The target, a DUF4388 domain-containing protein from Deinococcus: MTLWGQLEQYAFIDLVNFVNNQTGTLSLVKAYQGRTLEMYLVKGKLRTLHADGFRIQEQMRVREIIYTLISQYNGKFEFDNRKLRSECDFWLDMDLAQLLTQAAQDTMIPECELPRPHDKFVDACLDKPPTALIQSDTLQDKWQQIQPYLGCGISAAELTGQLFYSERELRVTLHRLLLAGAILPQPKLSERLPVQDQIQVAQGPVALPVKRLNDVKPSFSWSKSWRRFTRSLH

The starting design, a 77-residue minibinder: MEKKKERIKFSKEELLEFMREKLKTGSPLSIARLLFSIEEFFDDPEENRSVLEELQEMANEYFEKKGFGLEIEIDED

Predicted starting complex, target first:
Amino acid sequence: MTLWGQLEQYAFIDLVNFVNNQTGTLSLVKAYQGRTLEMYLVKGKLRTLHADGFRIQEQMRVREIIYTLISQYNGKFEFDNRKLRSECDFWLDMDLAQLLTQAAQDTMIPECELPRPHDKFVDACLDKPPTALIQSDTLQDKWQQIQPYLGCGISAAELTGQLFYSERELRVTLHRLLLAGAILPQPKLSERLPVQDQIQVAQGPVALPVKRLNDVKPSFSWSKSWRRFTRSLH
Amino acid sequence: MEKKKERIKFSKEELLEFMREKLKTGSPLSIARLLFSIEEFFDDPEENRSVLEELQEMANEYFEKKGFGLEIEIDED
């Protein structure tokens, strides 16, 4: 069987869930820096990776590619379970599901250390950019996008209405900016503020206007039944 | 291998019902995973082909609407 399509409404994690326990060739058209990736999978383990026909041999570079696909892939794919490679051609033995777990752990900060969705921050208005901010191109890019909104204080929940980031990613970013000293907590007037009863509303703004919002719903309850079913086949 | 003895038995009707539920709420990728998982589900190869063809036929309109394509190789012999 061959499946092909476009991930307009789905994330790379949904594609990884599809190929989990599958054997075959997964092709990702122009998925990484304009390059076409070709992955050979044996029961969900990555055995080969090519970019425009060149072998990607270094495990660190393979990890970098997979981590980039998690956040940025929205393109054409093809999976063919009849396009097989010989075992003598293998140089990787990396579980894609484990790589996703490792990526989450590498970017995960304990929930108790993250700002809450409604915690507000202001610009520290430093004379010089903090060293931690200058040394991170990714953090600096996000800083430039967030900084215009920091005038009267803003939370991660409010930023989801303005920017193309998840609430969680914005909470992590604000935490990193706070540690860098680029932002400060907004002074609280009282703990009796009614803001606490607005937490549910803050999740309501699906204000991700460019990215289509279907990567959570399709795999929620039915995916549990599906995983039990597919495990029973293997 | 013990794999054949570990199969959970589903009827054809149960598999068709799973597909109907998947078409209501599932994604194209979750439906495709169902199809890829049942290629060798039954011991009888003819029954596997028949079930897979019925499930694919149920999903064809859905895949076309979502901009997905699926090809099942029908190797006679």

The site centres on the target's N-terminal strand, M1 to G5, and the nearby Y10, L15, F18, F77 and F79. The binder lays its second helix across this largely hydrophobic patch, while its residues 69 to 71 run alongside the strand. Other binder residues touch W222, F229 and L233 near the target's C-terminus. All structures and binding effects here come from computation, not experiment.

The first mutant, F36S, underperforms the starting design in silico. The binder's F36, on helix 2, rests against the target's M1, T2, L3, F18, F79 and N81. With serine there, no reliable pose emerges, probably because a small polar group is a poor cover for that greasy surface.

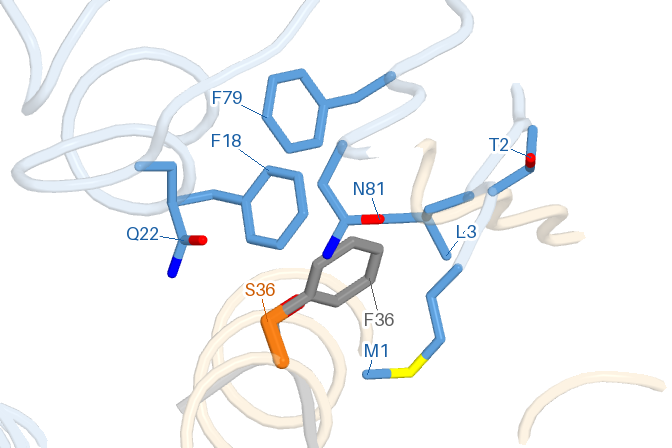
F36S overlaid on the earlier pose near target M1, L3, F18 and F79, with the old side chain gray, the new one orange and target residues blue. Dashes in these pictures mark polar contacts in a single prediction; the text goes by what most predictions agree on, which may be fewer bonds.

R33Q with E39R also underperforms in silico. On helix 2, R33 lies against the target's F18 and hydrogen-bonds to the N20 backbone, while E39 touches M1 and hydrogen-bonds to N81. The mutant's placement is uncertain. An arginine at 39 might be repelled by the target's R82, but either mutation could be responsible.

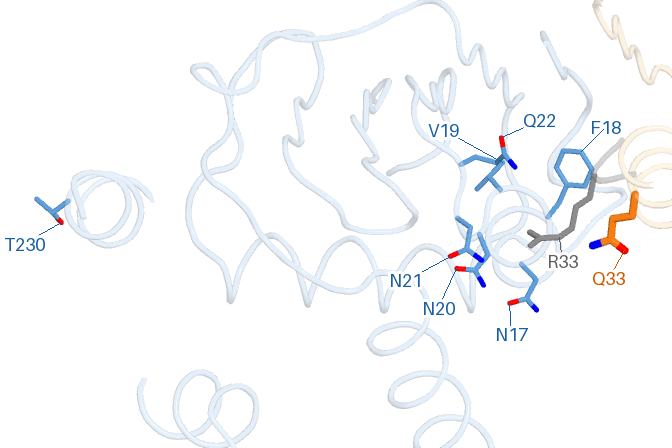
R33Q beside target N17, F18, N20 and Q22.

F36M performs on a par with the incumbent, the best design so far, which is still the starting sequence. Methionine keeps contact with the target's M1 and F18 but gives up the ring's other partners. The pose shifts, and the binder's F68 reaches target L3. A flexible hydrophobic side chain seems an adequate substitute.

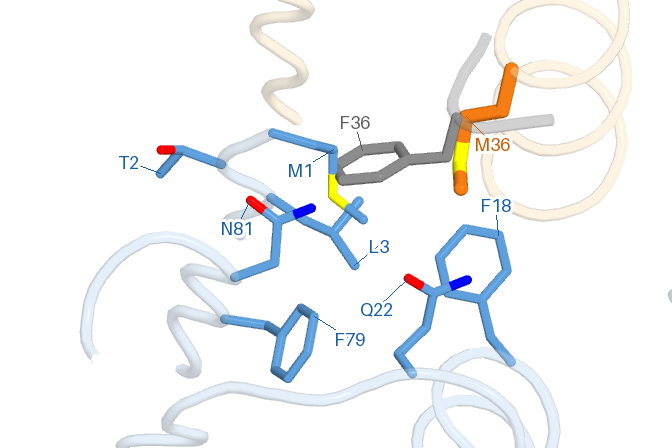
F36M among target M1, L3, F18 and F79.

E39Q makes no real difference in silico. Glutamine keeps the hydrogen bond to target N81 but leaves M1, and in the shifted pose the binder's D75 loses its salt bridge to R82. That hydrogen bond apparently needs no charge.

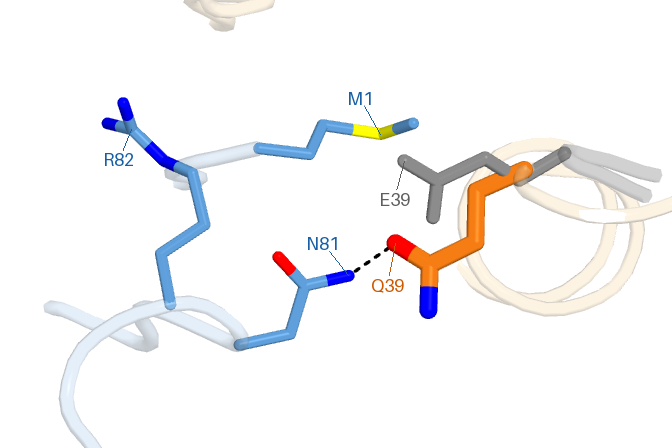
E39Q beside target M1, N81 and R82.

Pairing K3F with L70A gives a mutant that underperforms in silico. The binder's K3 has no lasting target contact, whereas its loop residue L70 sits on the target's M1 and L3. No dependable pose remains. Trimming the leucine is the likelier cause, though it is not tested alone.

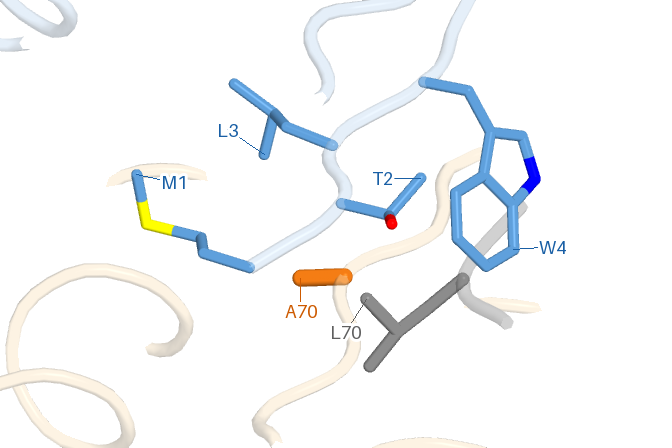
L70A beside target M1, T2, L3 and W4.

S30Y plus A32Y, both on helix 2, underperforms in silico. S30 makes no regular contact, but A32 fits against the target's L3 and F18. The mutant cannot be placed with confidence, perhaps because a tyrosine ring is too bulky for the alanine's space.

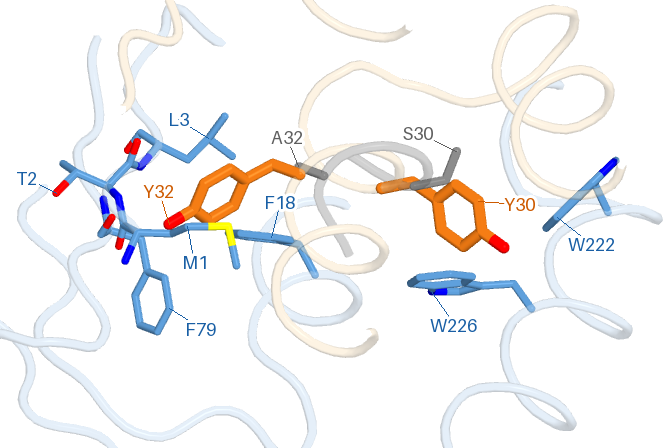
S30Y and A32Y overlaid on the earlier pose, with target L3, F18, W222 and W226.

The combination of S30M and L70H likewise underperforms in silico, and its pose is unresolved. Histidine brings a polar ring to the spot where leucine meets target M1 and L3. Together with L70A, this suggests that position 70 needs nonpolar bulk, although both mutants carry a second change.

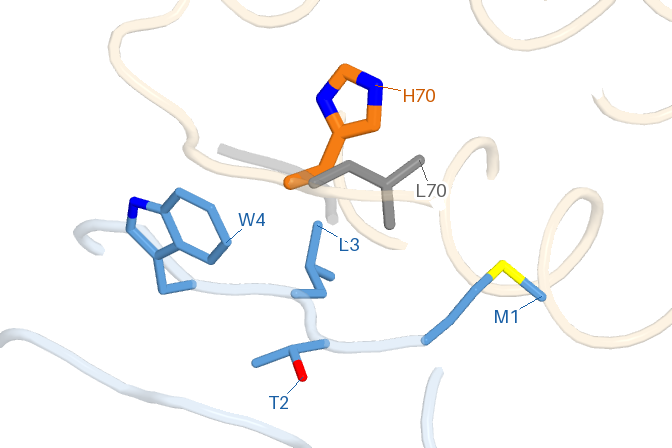
L70H overlaid on the earlier pose, next to target M1 to W4.

With L29K and L35K on helix 2, the design underperforms in silico. L29 nestles against the target's D14, L15 and F18, and L35 only grazes M1. The lysines yield no convincing pose. Although D14 offers an opposite charge, the cost of burying lysine among hydrophobic neighbours may outweigh it.

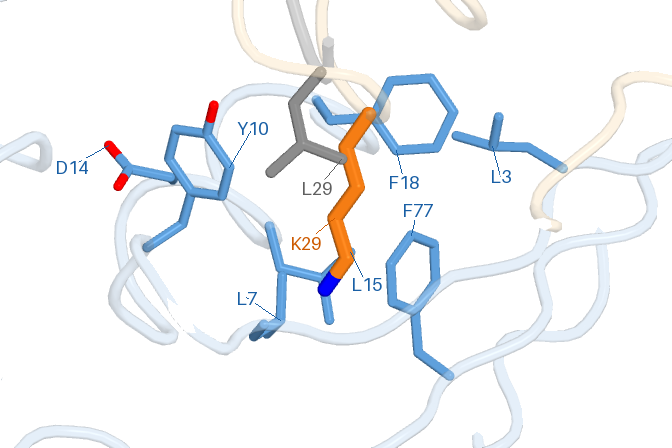
L29K overlaid on the earlier pose, among target Y10, D14, L15 and F18.

F36V roughly ties the incumbent in silico. Valine merely brushes the target's M1 and F18. As the pose adjusts, binder F68 gains target L3, while A32 loses L3 and E39 loses M1 and N81. Since valine and methionine are tolerated and serine is not, hydrophobicity seems to matter more than size here.

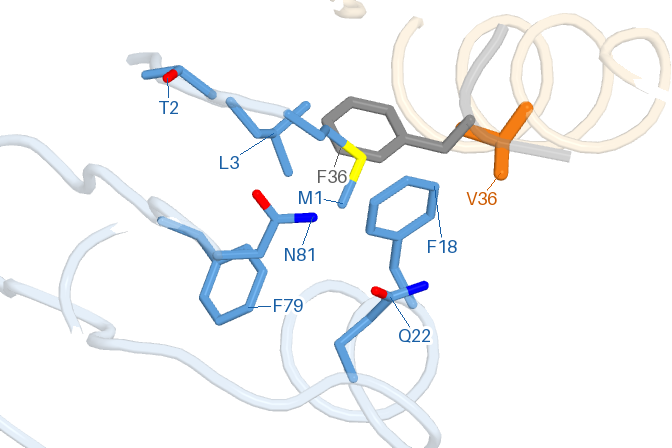
F36V among target M1, L3, F18 and F79.

A mutant combining L34M, I38V, I72Y and E73M also comes out level. Positions 34 and 38 on helix 2 let go of the target's F229. On the binder's strand, residue 72 goes from grazing M1 to resting on L3, and residue 73 from grazing R82 to a backbone hydrogen bond with T2. The pose moves, and gains and losses may cancel. The starting design remains the incumbent.

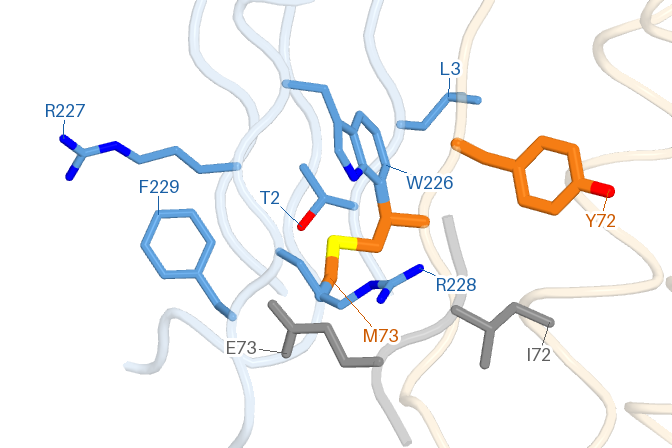
I72Y and E73M, with the old binder overlaid on the new pose, alongside target T2, L3 and F229.

E71R outperforms the incumbent by a wide margin in silico and takes its place. On the binder's strand, E71 pairs its backbone with the target's T2 and leans on W4; R71 pairs with the W4 backbone instead. Binder L29 and L70 now reach target Y10, L29 leaves L15, and F68 swaps packing against Y10 for a backbone hydrogen bond to it.

The strand appears to have slid into a new register, which may underlie the predicted gain. The previous mutant makes similar Y10 contacts without benefit, however, and the contacts do not show what the arginine side chain itself adds.

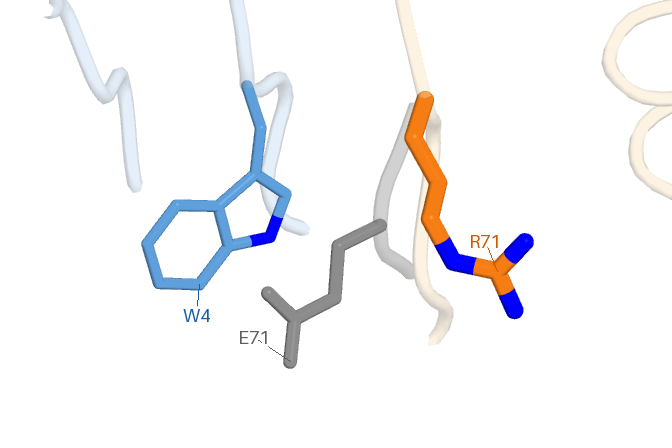
E71R beside target W4, with the old binder overlaid on the new pose.

Adding F36D and E39W produces a mutant that badly underperforms in silico. In the new incumbent, F36 also touches target Q22, and E39 forms a salt bridge with R82 alongside its M1 and N81 contacts. No credible pose survives. Putting a charge on the hydrophobic patch and removing the salt bridge could both contribute.

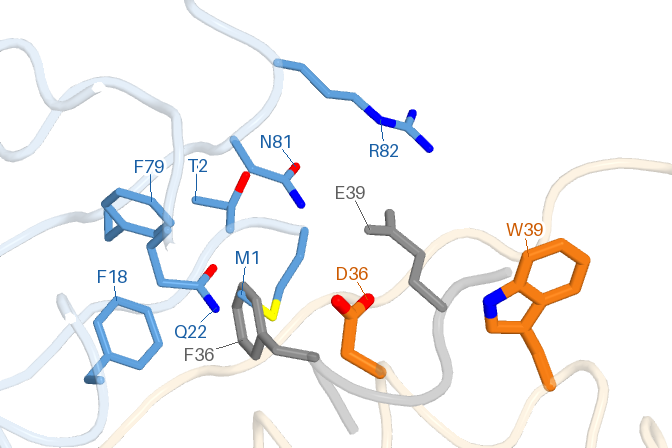
F36D and E39W near target M1, F18, F79, N81 and R82.

The set F18N, F36Y, E39Y and R71I falls far below the incumbent in silico, again without a trustworthy pose. The binder's own F18, on helix 1, has no steady target contact by now. The other mutations add a hydroxyl at the hydrophobic patch, remove the charge facing R82 and replace the arginine paired with W4. Their effects cannot be separated.

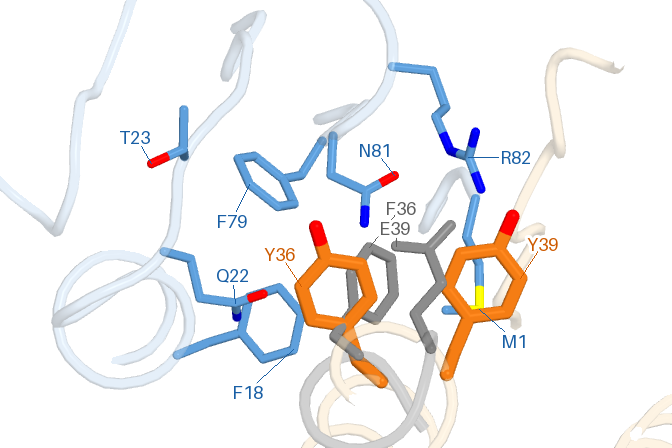
F36Y and E39Y overlaid on the earlier pose, near target M1, F18, N81 and R82.

Together, F18I, S30G, R33L and F68L outperform the incumbent in silico, and all are carried forward. Binder positions 18 and 30 have no stable target contact before or after, and loop residue 68 keeps its backbone hydrogen bond to Y10. R33 bonds to the backbone of target N17, F18 and N20 and touches F18 and W226; leucine retains only the packing on F18. Nonpolar contact may suffice there, but no single mutation can claim the gain.

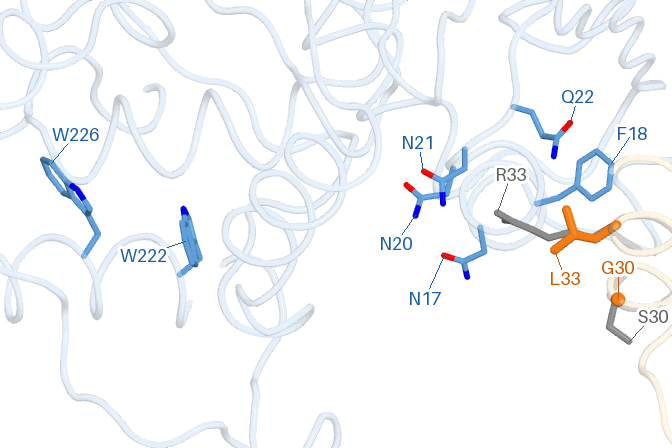
R33L and S30G, with target N17, F18, N20, Q22 and W226.

R7D with K66H outperforms that design in silico and becomes the incumbent. Neither position, in the binder's opening loop and helix 3 respectively, holds a target contact before or after, so the contacts leave this result unexplained. Both mutations make the binder less positive, which might act at longer range.

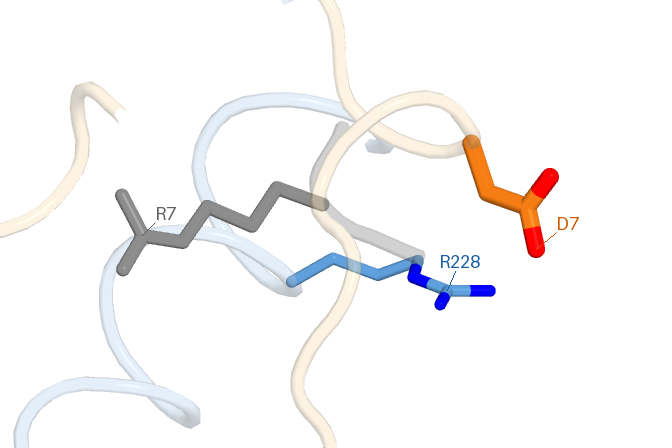
R7D and target R228, with the old binder overlaid on the new pose.

S37A leaves performance in silico essentially unchanged and is not kept. On helix 2, serine skims the target's Q22, while alanine rests against W226, a contact that brings no evident benefit.

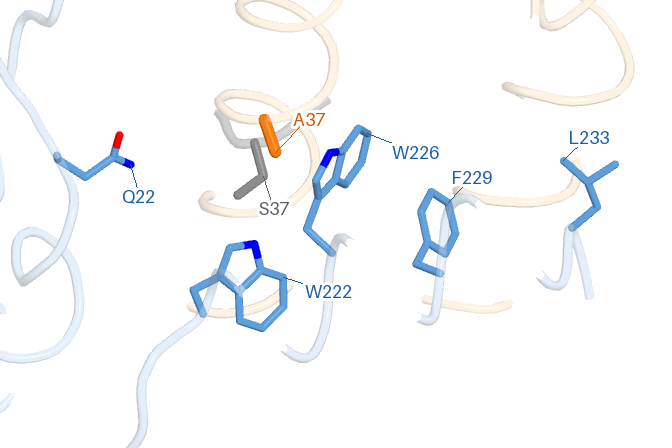
S37A near target Q22, W222 and W226.

The best design overall carries R7D, F18I, S30G, R33L, K66H, F68L and E71R. It far outperforms the start in silico, and its interface is predicted with confidence.

Its sequence: MEKKKEDIKFSKEELLEIMREKLKTGSPLGIALLLFSIEEFFDDPEENRSVLEELQEMANEYFEKHGLGLRIEIDED

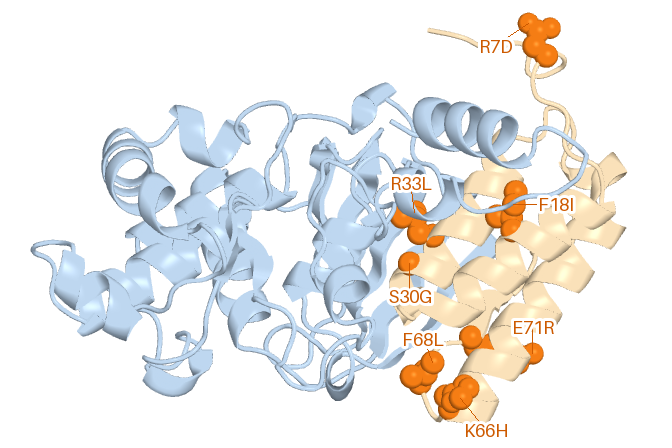
The final complex, with the target pale blue, the binder pale orange and side chains that differ from the start as orange spheres.

For this target, the predictions favor a hydrophobic helix face next to a paired strand. Binder L29, A32, L33, L35 and F36 cover the target's M1, L3, Y10, L15, F18 and F79, while L70 and I72 close over L3. Position 36 accepts phenylalanine, methionine or valine, and position 32 probably needs to stay small. The backbones of binder residues 71 and 73 pair with W4 and T2, with arginine favored at 71, and those of 67 and 68 bond to Q9 and Y10. At the rim, position 39 suits a hydrogen-bonding partner for N81, either glutamate or glutamine.

The predictions disfavor a small polar residue at 36. More tentatively, because these changes came in combinations, they argue against lysine at 29 or 35, tyrosine at 32, alanine or histidine at 70, and arginine or aromatic rings at 39. Contacts with the target's C-terminal region appear dispensable.